The starting design was a nanobody directed at a flavodoxin-like fold domain-containing protein from Helicobacter.

Target sequence: MSILVVLAHPNLSTQSRVNKALKEALSSTSVEISDLYAQYPNFKIDIAGEQDKLIKAKSLVFQFPMFWYSCPALLKQYFDDVLTYGFVYGSKGKALADKTFALAISLGAREGDFQGKFSLESVLTPFRAISHFIGTKYAAPFLTYDTGNLSDTALQAQARGYQEWVKGLA

Starting nanobody: QVQLVESGGGLVRPGGSLRLSCAASGSISDLFLMGWYRQAPGKQRELVARILDNGNIGYADSVKGRFTISRDNAKNAVYLQMNSLKPEDTAVYYCNALDASEDYEDYWGQGTQVTVSS

Folding the sequences together gives this model.
């Protein structure tokens, strides 16, 4: 099974202990990684090239830190620019139909922080809506909470779990 | 197995035209995607144009307006009309096809040289 991970972290090498470890856990796999901030620091996305990667994968993973209850800006621009009329919507726009759509999100917040006014499920509804609109199958997300407080041991266990979760997307 | 055979490469002056052809043969079930990639010396292989079985087309920005991709589903063939050629279009051009059957198989031709030079 061909799996694409679309990774969006603006400062991966210098400011992301967790997302870096999750990415590195995939290095021993056949998973393809599209590292958006590494490829497009000027926000000029190669639309045809990114569409090609999406077409050739059976499972799509979007890996990012939660920024302001959403995703980093370049991932939003990726959705705006790459998911075009006639490709993923419109009467003939079914290029991604029936593929798996999955989120891998890291959060500074603890799981309990979503028991107040906003459940995490409600915060993630826009992504689920994108998945349904383009005809993909929405998978349960892979979540890494409390990123600032993870021990090295806990992080390594999370990274192993990530690799297994990604492999299990069929 | 699917075999892809390219033809139509050659030497052309700047501003000229070439038409590349690629035919698929073998155990073909469902060619979901057909397309063209190119690789210049010292560079990574890059997408030039692709066309899905439903007619949806994607072009690299560097070739939009100059190149036209088409396919003939009855012949399992894909074509690239290359107009207004520039020296930076010089590369080996590879035919690519994706069979979306059971294994989601990705096939490549052996390549055809395109050289744009005075």
């Amino acid at each position: 099974m061909s799996i694409l991970v679309v990774l969006a972290h603006p400062n991966l090498s210098t400011q992301s202990r967790v997302n870096k470890a999750l990415k590195e856990a995939l290095s021993s796999t056949s998973v393809e990684i599209s590292d958006l901030y590494a490829q497009y620091p000027n926000f000029k996305i190669d639309i045809a090239g990114e569409q090609d990667k999406l077409i050739k994968a059976k499972s799509l993973v979007f890996q990012f830190p939660m920024f302001w209850y959403s995703c980093p800006a370049l991932l939003k621009q990726y959705f705006d620019d790459v998911l075009t009329y006639g490709f993923v919507y419109g009467s003939k726009g079914k290029a991604l139909a029936d593929k798996t759509f999955a989120l891998a999100i890291s959060l500074g917040a603890r799981e309990g922080d979503f028991q107040g006014k906003f459940s995490l499920e409600s915060v993630l509804t826009p992504f689920r809506a994108i998945s349904h609109f383009i005809g993909t199958k929405y998978a349960a997300p892979f979540l890494t909470y409390d990123t600032g407080n993870l021990s090295d041991t806990a992080l390594q266990a999370q990274a192993r779990g990530y690799q297994e979760w990604v492999k299990g997307l069929a | 197995q699917v075999q892809l055979v390219e033809s139509g490469g050659g030497l052309v002056r700047p501003g000229g035209s070439l038409r590349l052809s690629c035919a698929a043969s073998g155990s073909i079930s469902d060619l979901f995607l057909m397309g063209w990639y190119r690789q210049a010396p010292g560079k990574q292989r890059e997408l030039v144009a692709r066309i899905l079985d439903n007619g949806n087309i994607g072009y690299a920005d560097s070739v939009k307006g100059r190149f036209t991709i088409s396919r003939d589903n009855a012949k399992n063939a894909v074509y690239l009309q290359m107009n207004s050629l520039k020296p930076e279009d010089t590369a080996v051009y590879y035919c690519n096809a994706l069979d979306a059957s059971e294994d989601y198989e990705d096939y490549w031709g052996q390549g055809t040289q395109v050289t744009v030079s005075s």

Residues are numbered sequentially along each chain, not by an antibody scheme. All structures and outcomes here were computed predictions about the interface, not measurements.

The nanobody sat across a target helix. Binder residues F32 and L33 in CDR1 and R50 and L52 in CDR2 gathered around the target's I55, and R50 also hydrogen-bonded to its Q51. From the framework, L47 lay against the target's A48, while Y37 hydrogen-bonded to its D52 and K56. That lysine also made a hydrogen bond with N96 and a salt bridge with D106, both in CDR3. In the target's neighbouring loops, the binder's N54 and N56 hydrogen-bonded to the backbone of K92 and G86 respectively, and its Y104 rested against K58.

## Variant 1: position 104

Changing Y to E at position 104 in CDR3 was predicted to hurt binding. The tyrosine had rested against the target's K58, whereas the glutamate only grazed its M1. Elsewhere, the binder's D61 came near the target's like-charged D46. Either change may have contributed, and the edit was dropped.

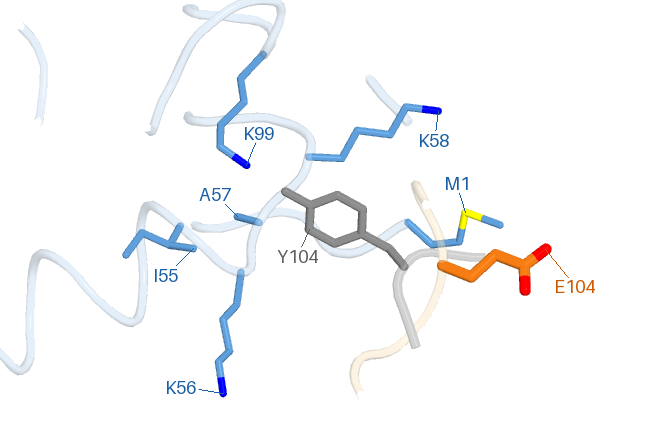
Y to E at position 104 near the target's M1, K56 and K58, with the old side chain in gray, the new one in orange and target residues in blue. In every panel, a dashed line is a polar contact in that particular model; some don't hold up in repeat predictions, and the text doesn't count them.

## Variant 2: position 56

Changing N to Y at position 56 in CDR2 probably left binding about as tight as before. A hydrogen bond to the target's G86 backbone gave way to bonds with its Q51 and T84 and packing against Q51, G86 and F87. The binder's R50 also gained bonds to the target's A48 backbone and D52. These additions brought no clear predicted gain, and the starting design stayed.

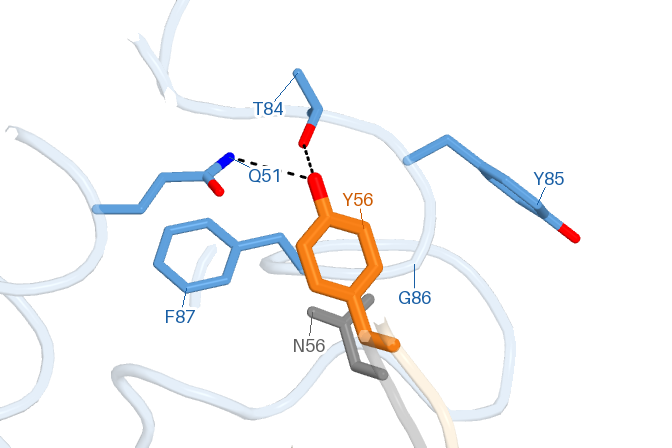
N to Y at position 56, with the target's Q51, T84, G86 and F87.

## Variant 3: position 54

An edit of N to K at position 54 in CDR2 likely made the binder neither tighter nor looser. The lysine lost the hydrogen bond to the target's K92 backbone and only brushed that residue, suggesting that the bond had been worth little. The edit was not kept.

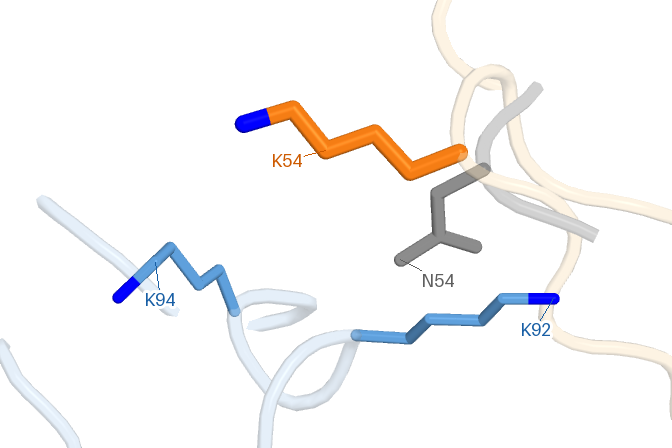
N to K at position 54, with the target's K92 and K94.

## Variant 4: position 105

Changing E to K at position 105 in CDR3 was predicted neither to help nor to hurt. Neither side chain held a lasting contact with the target, which may be why the charge reversal mattered so little. The binder's L98 newly met the target's I55, but the edit was set aside.

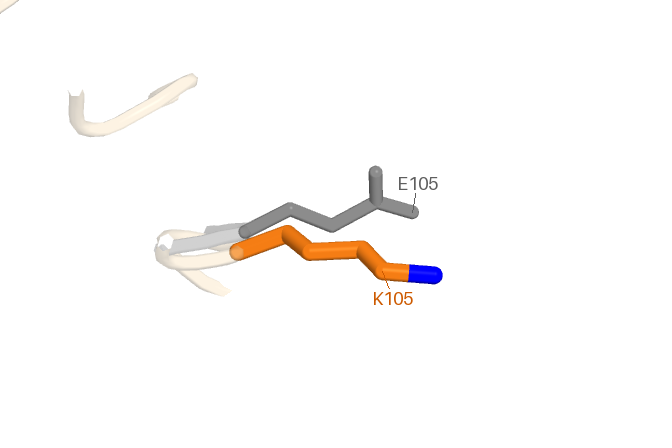
E to K at position 105, with no target residue near enough to be drawn.

## Variant 5: position 54

Changing N to Y at position 54 probably tightened binding. The tyrosine kept the hydrogen bond to the target's K92 backbone and also lay against that residue. An aromatic ring suits the hydrocarbon stretch of a lysine, so the added packing plausibly supplied what asparagine and lysine had not. This became the best design so far.

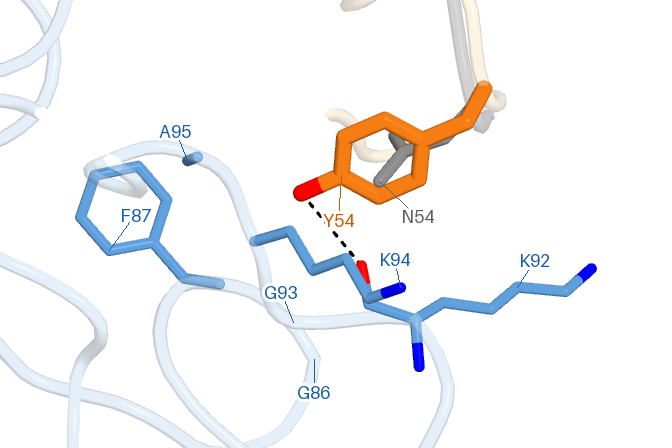
N to Y at position 54, with the target's G86, F87 and K92.

## Variant 6: position 50

An edit of R to I at position 50 in CDR2 likely made a far looser binder, and no reliable bound arrangement emerged. The arginine had hydrogen-bonded to the target's Q51 while lying against its I55. A short, nonpolar side chain presumably could not replace that reach and bonding, and R50 stayed.

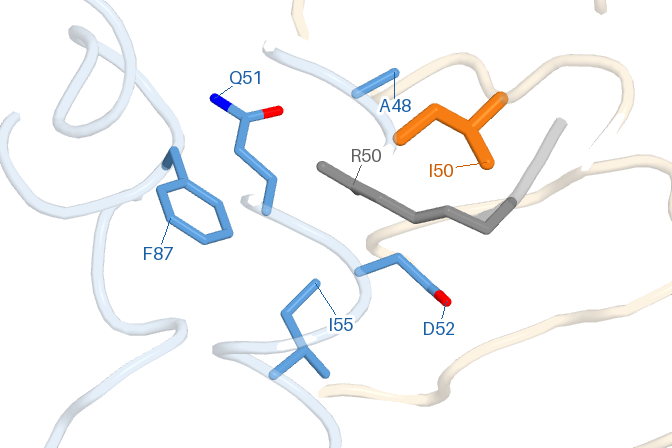
R to I at position 50, with the target's Q51, D52 and I55.

## Variant 7: position 33

Changing L to I at position 33 in CDR1 was predicted to hurt binding badly. The leucine had pressed against the target's I55, and the variant could not be placed on the target with confidence. Isoleucine branches closer to the backbone, which may have spoiled a close fit. L33 was retained.

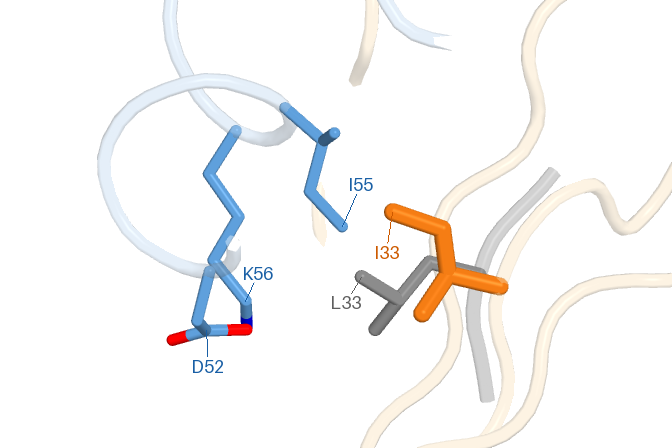
L to I at position 33, with the target's D52, I55 and K56.

## Variant 8: position 52

Changing L to F at position 52 in CDR2 probably weakened binding greatly. This leucine also lay against the target's I55, and again the modelled complex was uncertain. The ring may have been the wrong shape for the available space, so L52 stayed.

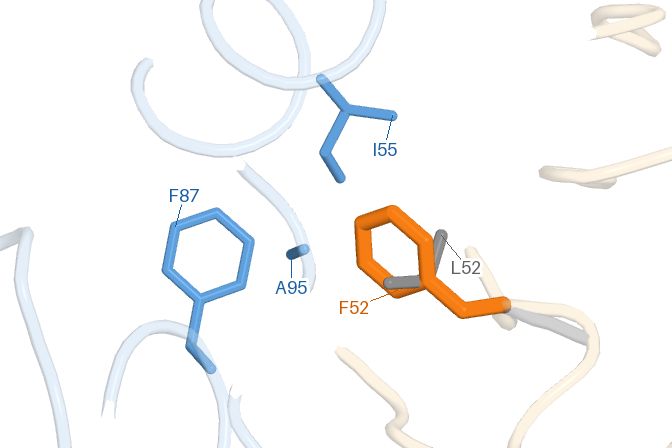
L to F at position 52, with the variant laid onto the earlier design's pose beside the target's I55, F87 and A95.

## Variant 9: position 106

An edit of D to Y at position 106 in CDR3 likely left affinity about the same. The salt bridge to the target's K56 was traded for packing against that lysine and a hydrogen bond to its backbone, while the binder's Y54 gained a bond to the target's F87 backbone. The exchange seemed roughly even and was not carried forward.

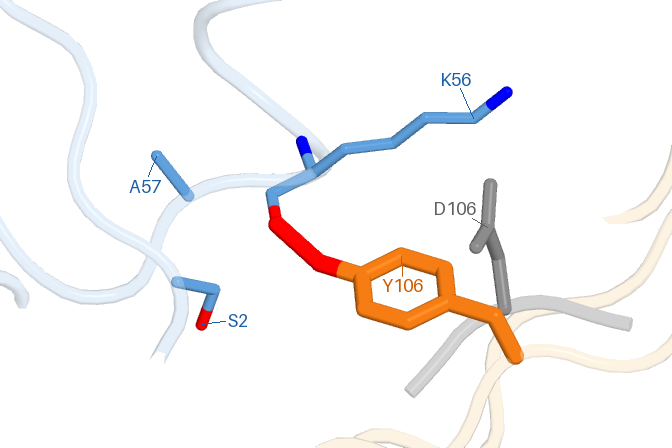
D to Y at position 106, with the target's S2, K56 and A57.

## Variant 10: position 56

Changing N to Y at position 56, now alongside Y54, was predicted to help binding. The asparagine had bonded to the target's G86 backbone and touched F87, whereas the tyrosine covered both and hydrogen-bonded to the target's Q51 and T84. The binder's R50 gained a salt bridge and packing with the target's D52 and a bond to its A48 backbone, while Y104 left the target's K56.

Similar contacts had brought no gain in variant 2, so the benefit apparently depended on Y54, though the contacts did not show how. This became the best design so far.

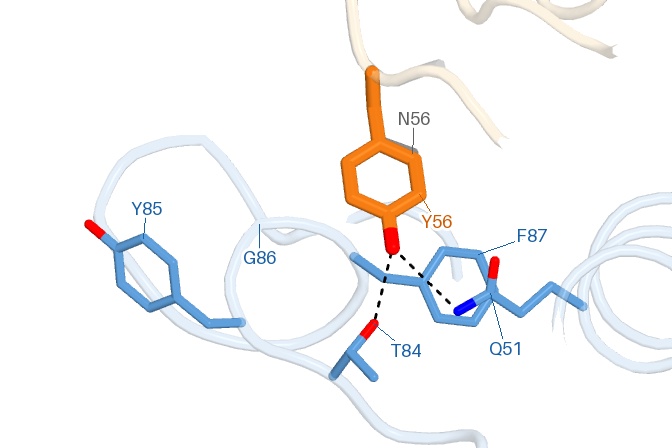
N to Y at position 56, with the target's Q51, T84, G86 and F87.

## Variant 11: position 98

Changing L to F at position 98 in CDR3 probably strengthened binding. Both side chains lay against the target's I55 and K56, but the broader ring may have covered their nonpolar surfaces more fully. The binder's Y104 regained contact with that lysine, while Y37 lost its hydrogen bond to it. F98 joined Y54 and Y56 in the best design so far.

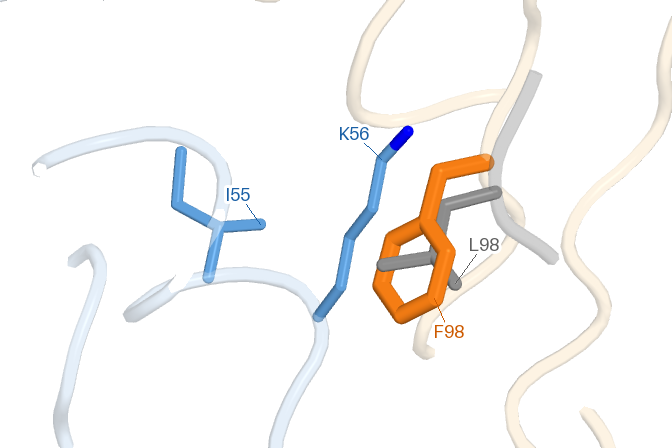
L to F at position 98, with the target's I55 and K56.

## Variant 12: position 50

An edit of R to N at position 50 likely made a looser binder. The arginine had formed a salt bridge with the target's D52 and hydrogen bonds to its Q51 and A48 backbone, whereas asparagine bonded only to D52. The binder's L33 also lost the target's K56, though Y54 regained the K92 backbone. Together with variant 6, this suggested a need for arginine's length and charge, and R50 stayed.

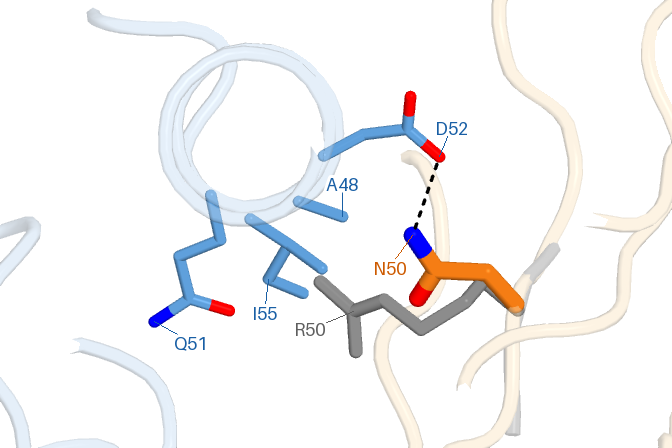
R to N at position 50, with the target's A48, Q51 and D52.

## Variant 13: position 52

Changing L to I at position 52 was predicted to hurt binding. Isoleucine still met the target's I55, but the binder's L33 lost contact with the target's K56. Since both a larger side chain and an isomer had fared worse, leucine's particular shape seemed to matter, and it was retained.

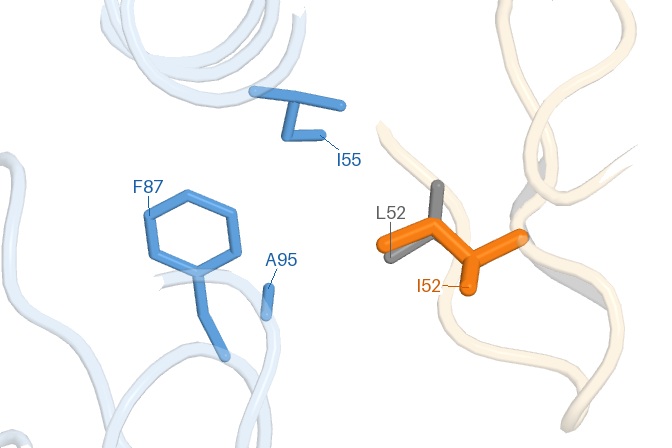
L to I at position 52, with the target's I55, F87 and A95.

## Variant 14: position 56

Changing Y to L at position 56 probably left binding about as tight. Leucine gave up the hydrogen bonds to the target's Q51 and T84 and the contact with G86, but still lay against F87. Nonpolar packing therefore seemed to count for more than those bonds. With no gain, Y56 stayed.

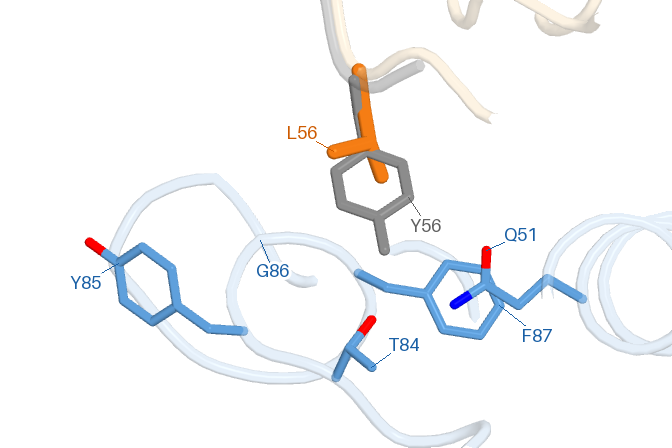
Y to L at position 56, with the target's Q51, T84, G86 and F87.

## Variant 15: position 104

An edit of Y to E at position 104 likely made the best design so far neither tighter nor looser. The tyrosine had spanned the target's K56, A57 and K58 and hydrogen-bonded to K99, while glutamate touched only K58. The lost contacts did not explain why this cost less than in variant 1, though a firmer interface elsewhere may have cushioned it. Y104 was kept.

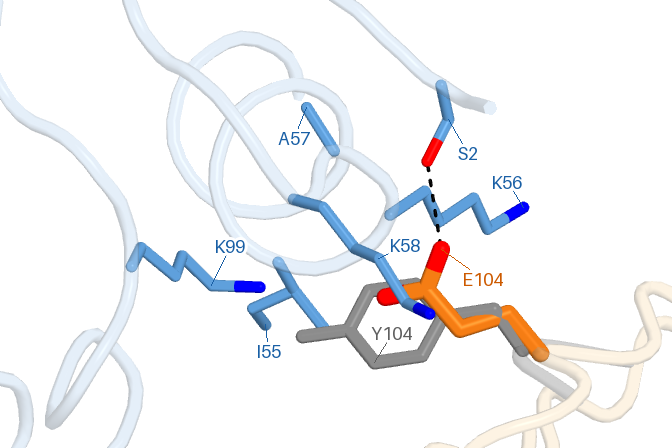
Y to E at position 104, with the target's K56, A57, K58 and K99.

## Variant 16: position 56

Changing Y to N at position 56 was predicted to hurt binding. Asparagine bonded only to the target's G86 backbone, giving up Q51, T84 and F87. The binder's R50 lost its bond to the target's A48 and its packing against D52, and L33 lost the target's K56, although Y54 regained the K92 backbone. Given leucine's result, the smaller nonpolar surface was a plausible cause. The edit was dropped.

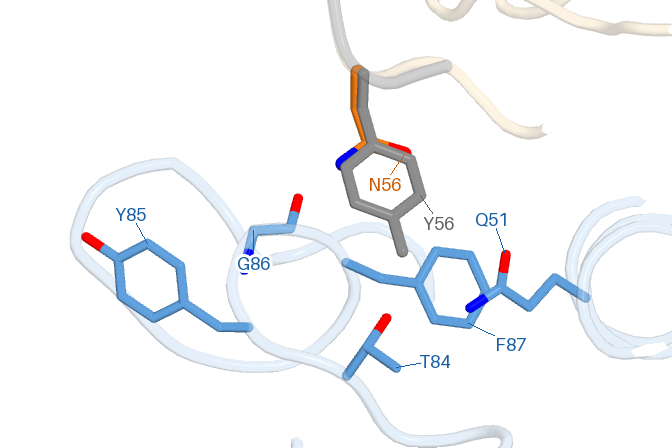
Y to N at position 56, with the target's Q51, T84, G86 and F87.

## The final design and what the target favored

The best design overall was variant 11, carrying N to Y at positions 54 and 56 and L to F at position 98. It was predicted to bind far better than the start, with a confidently modelled interface.

Final sequence: QVQLVESGGGLVRPGGSLRLSCAASGSISDLFLMGWYRQAPGKQRELVARILDYGYIGYADSVKGRFTISRDNAKNAVYLQMNSLKPEDTAVYYCNAFDASEDYEDYWGQGTQVTVSS

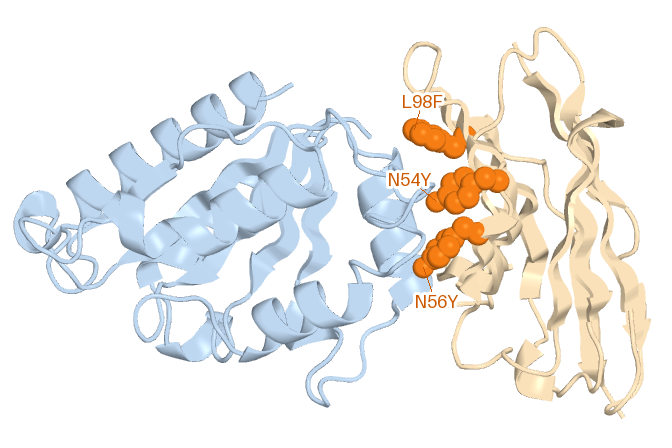
The whole final complex, with the target in pale blue, the binder in pale orange and the side chains that differ from the start as orange spheres.

The predictions favored a closely fitted nonpolar surface around the target's I55 and K56, with leucines at binder positions 33 and 52 and phenylalanine at 98. They also favored a long, positive arginine at binder position 50, reaching the target's A48, Q51 and D52. Along the target's loops, they preferred tyrosine at binder position 54 against K92 and, with that in place, tyrosine or leucine at 56 against F87.

Binder positions 105 and 106 tolerated the edits tried, while glutamate at 104 was at best neutral. The changes to avoid, on these predictions, were shortening R50, returning 56 to asparagine once Y54 was present, and reshaping L33 or L52, where even isoleucine weakened modelled binding.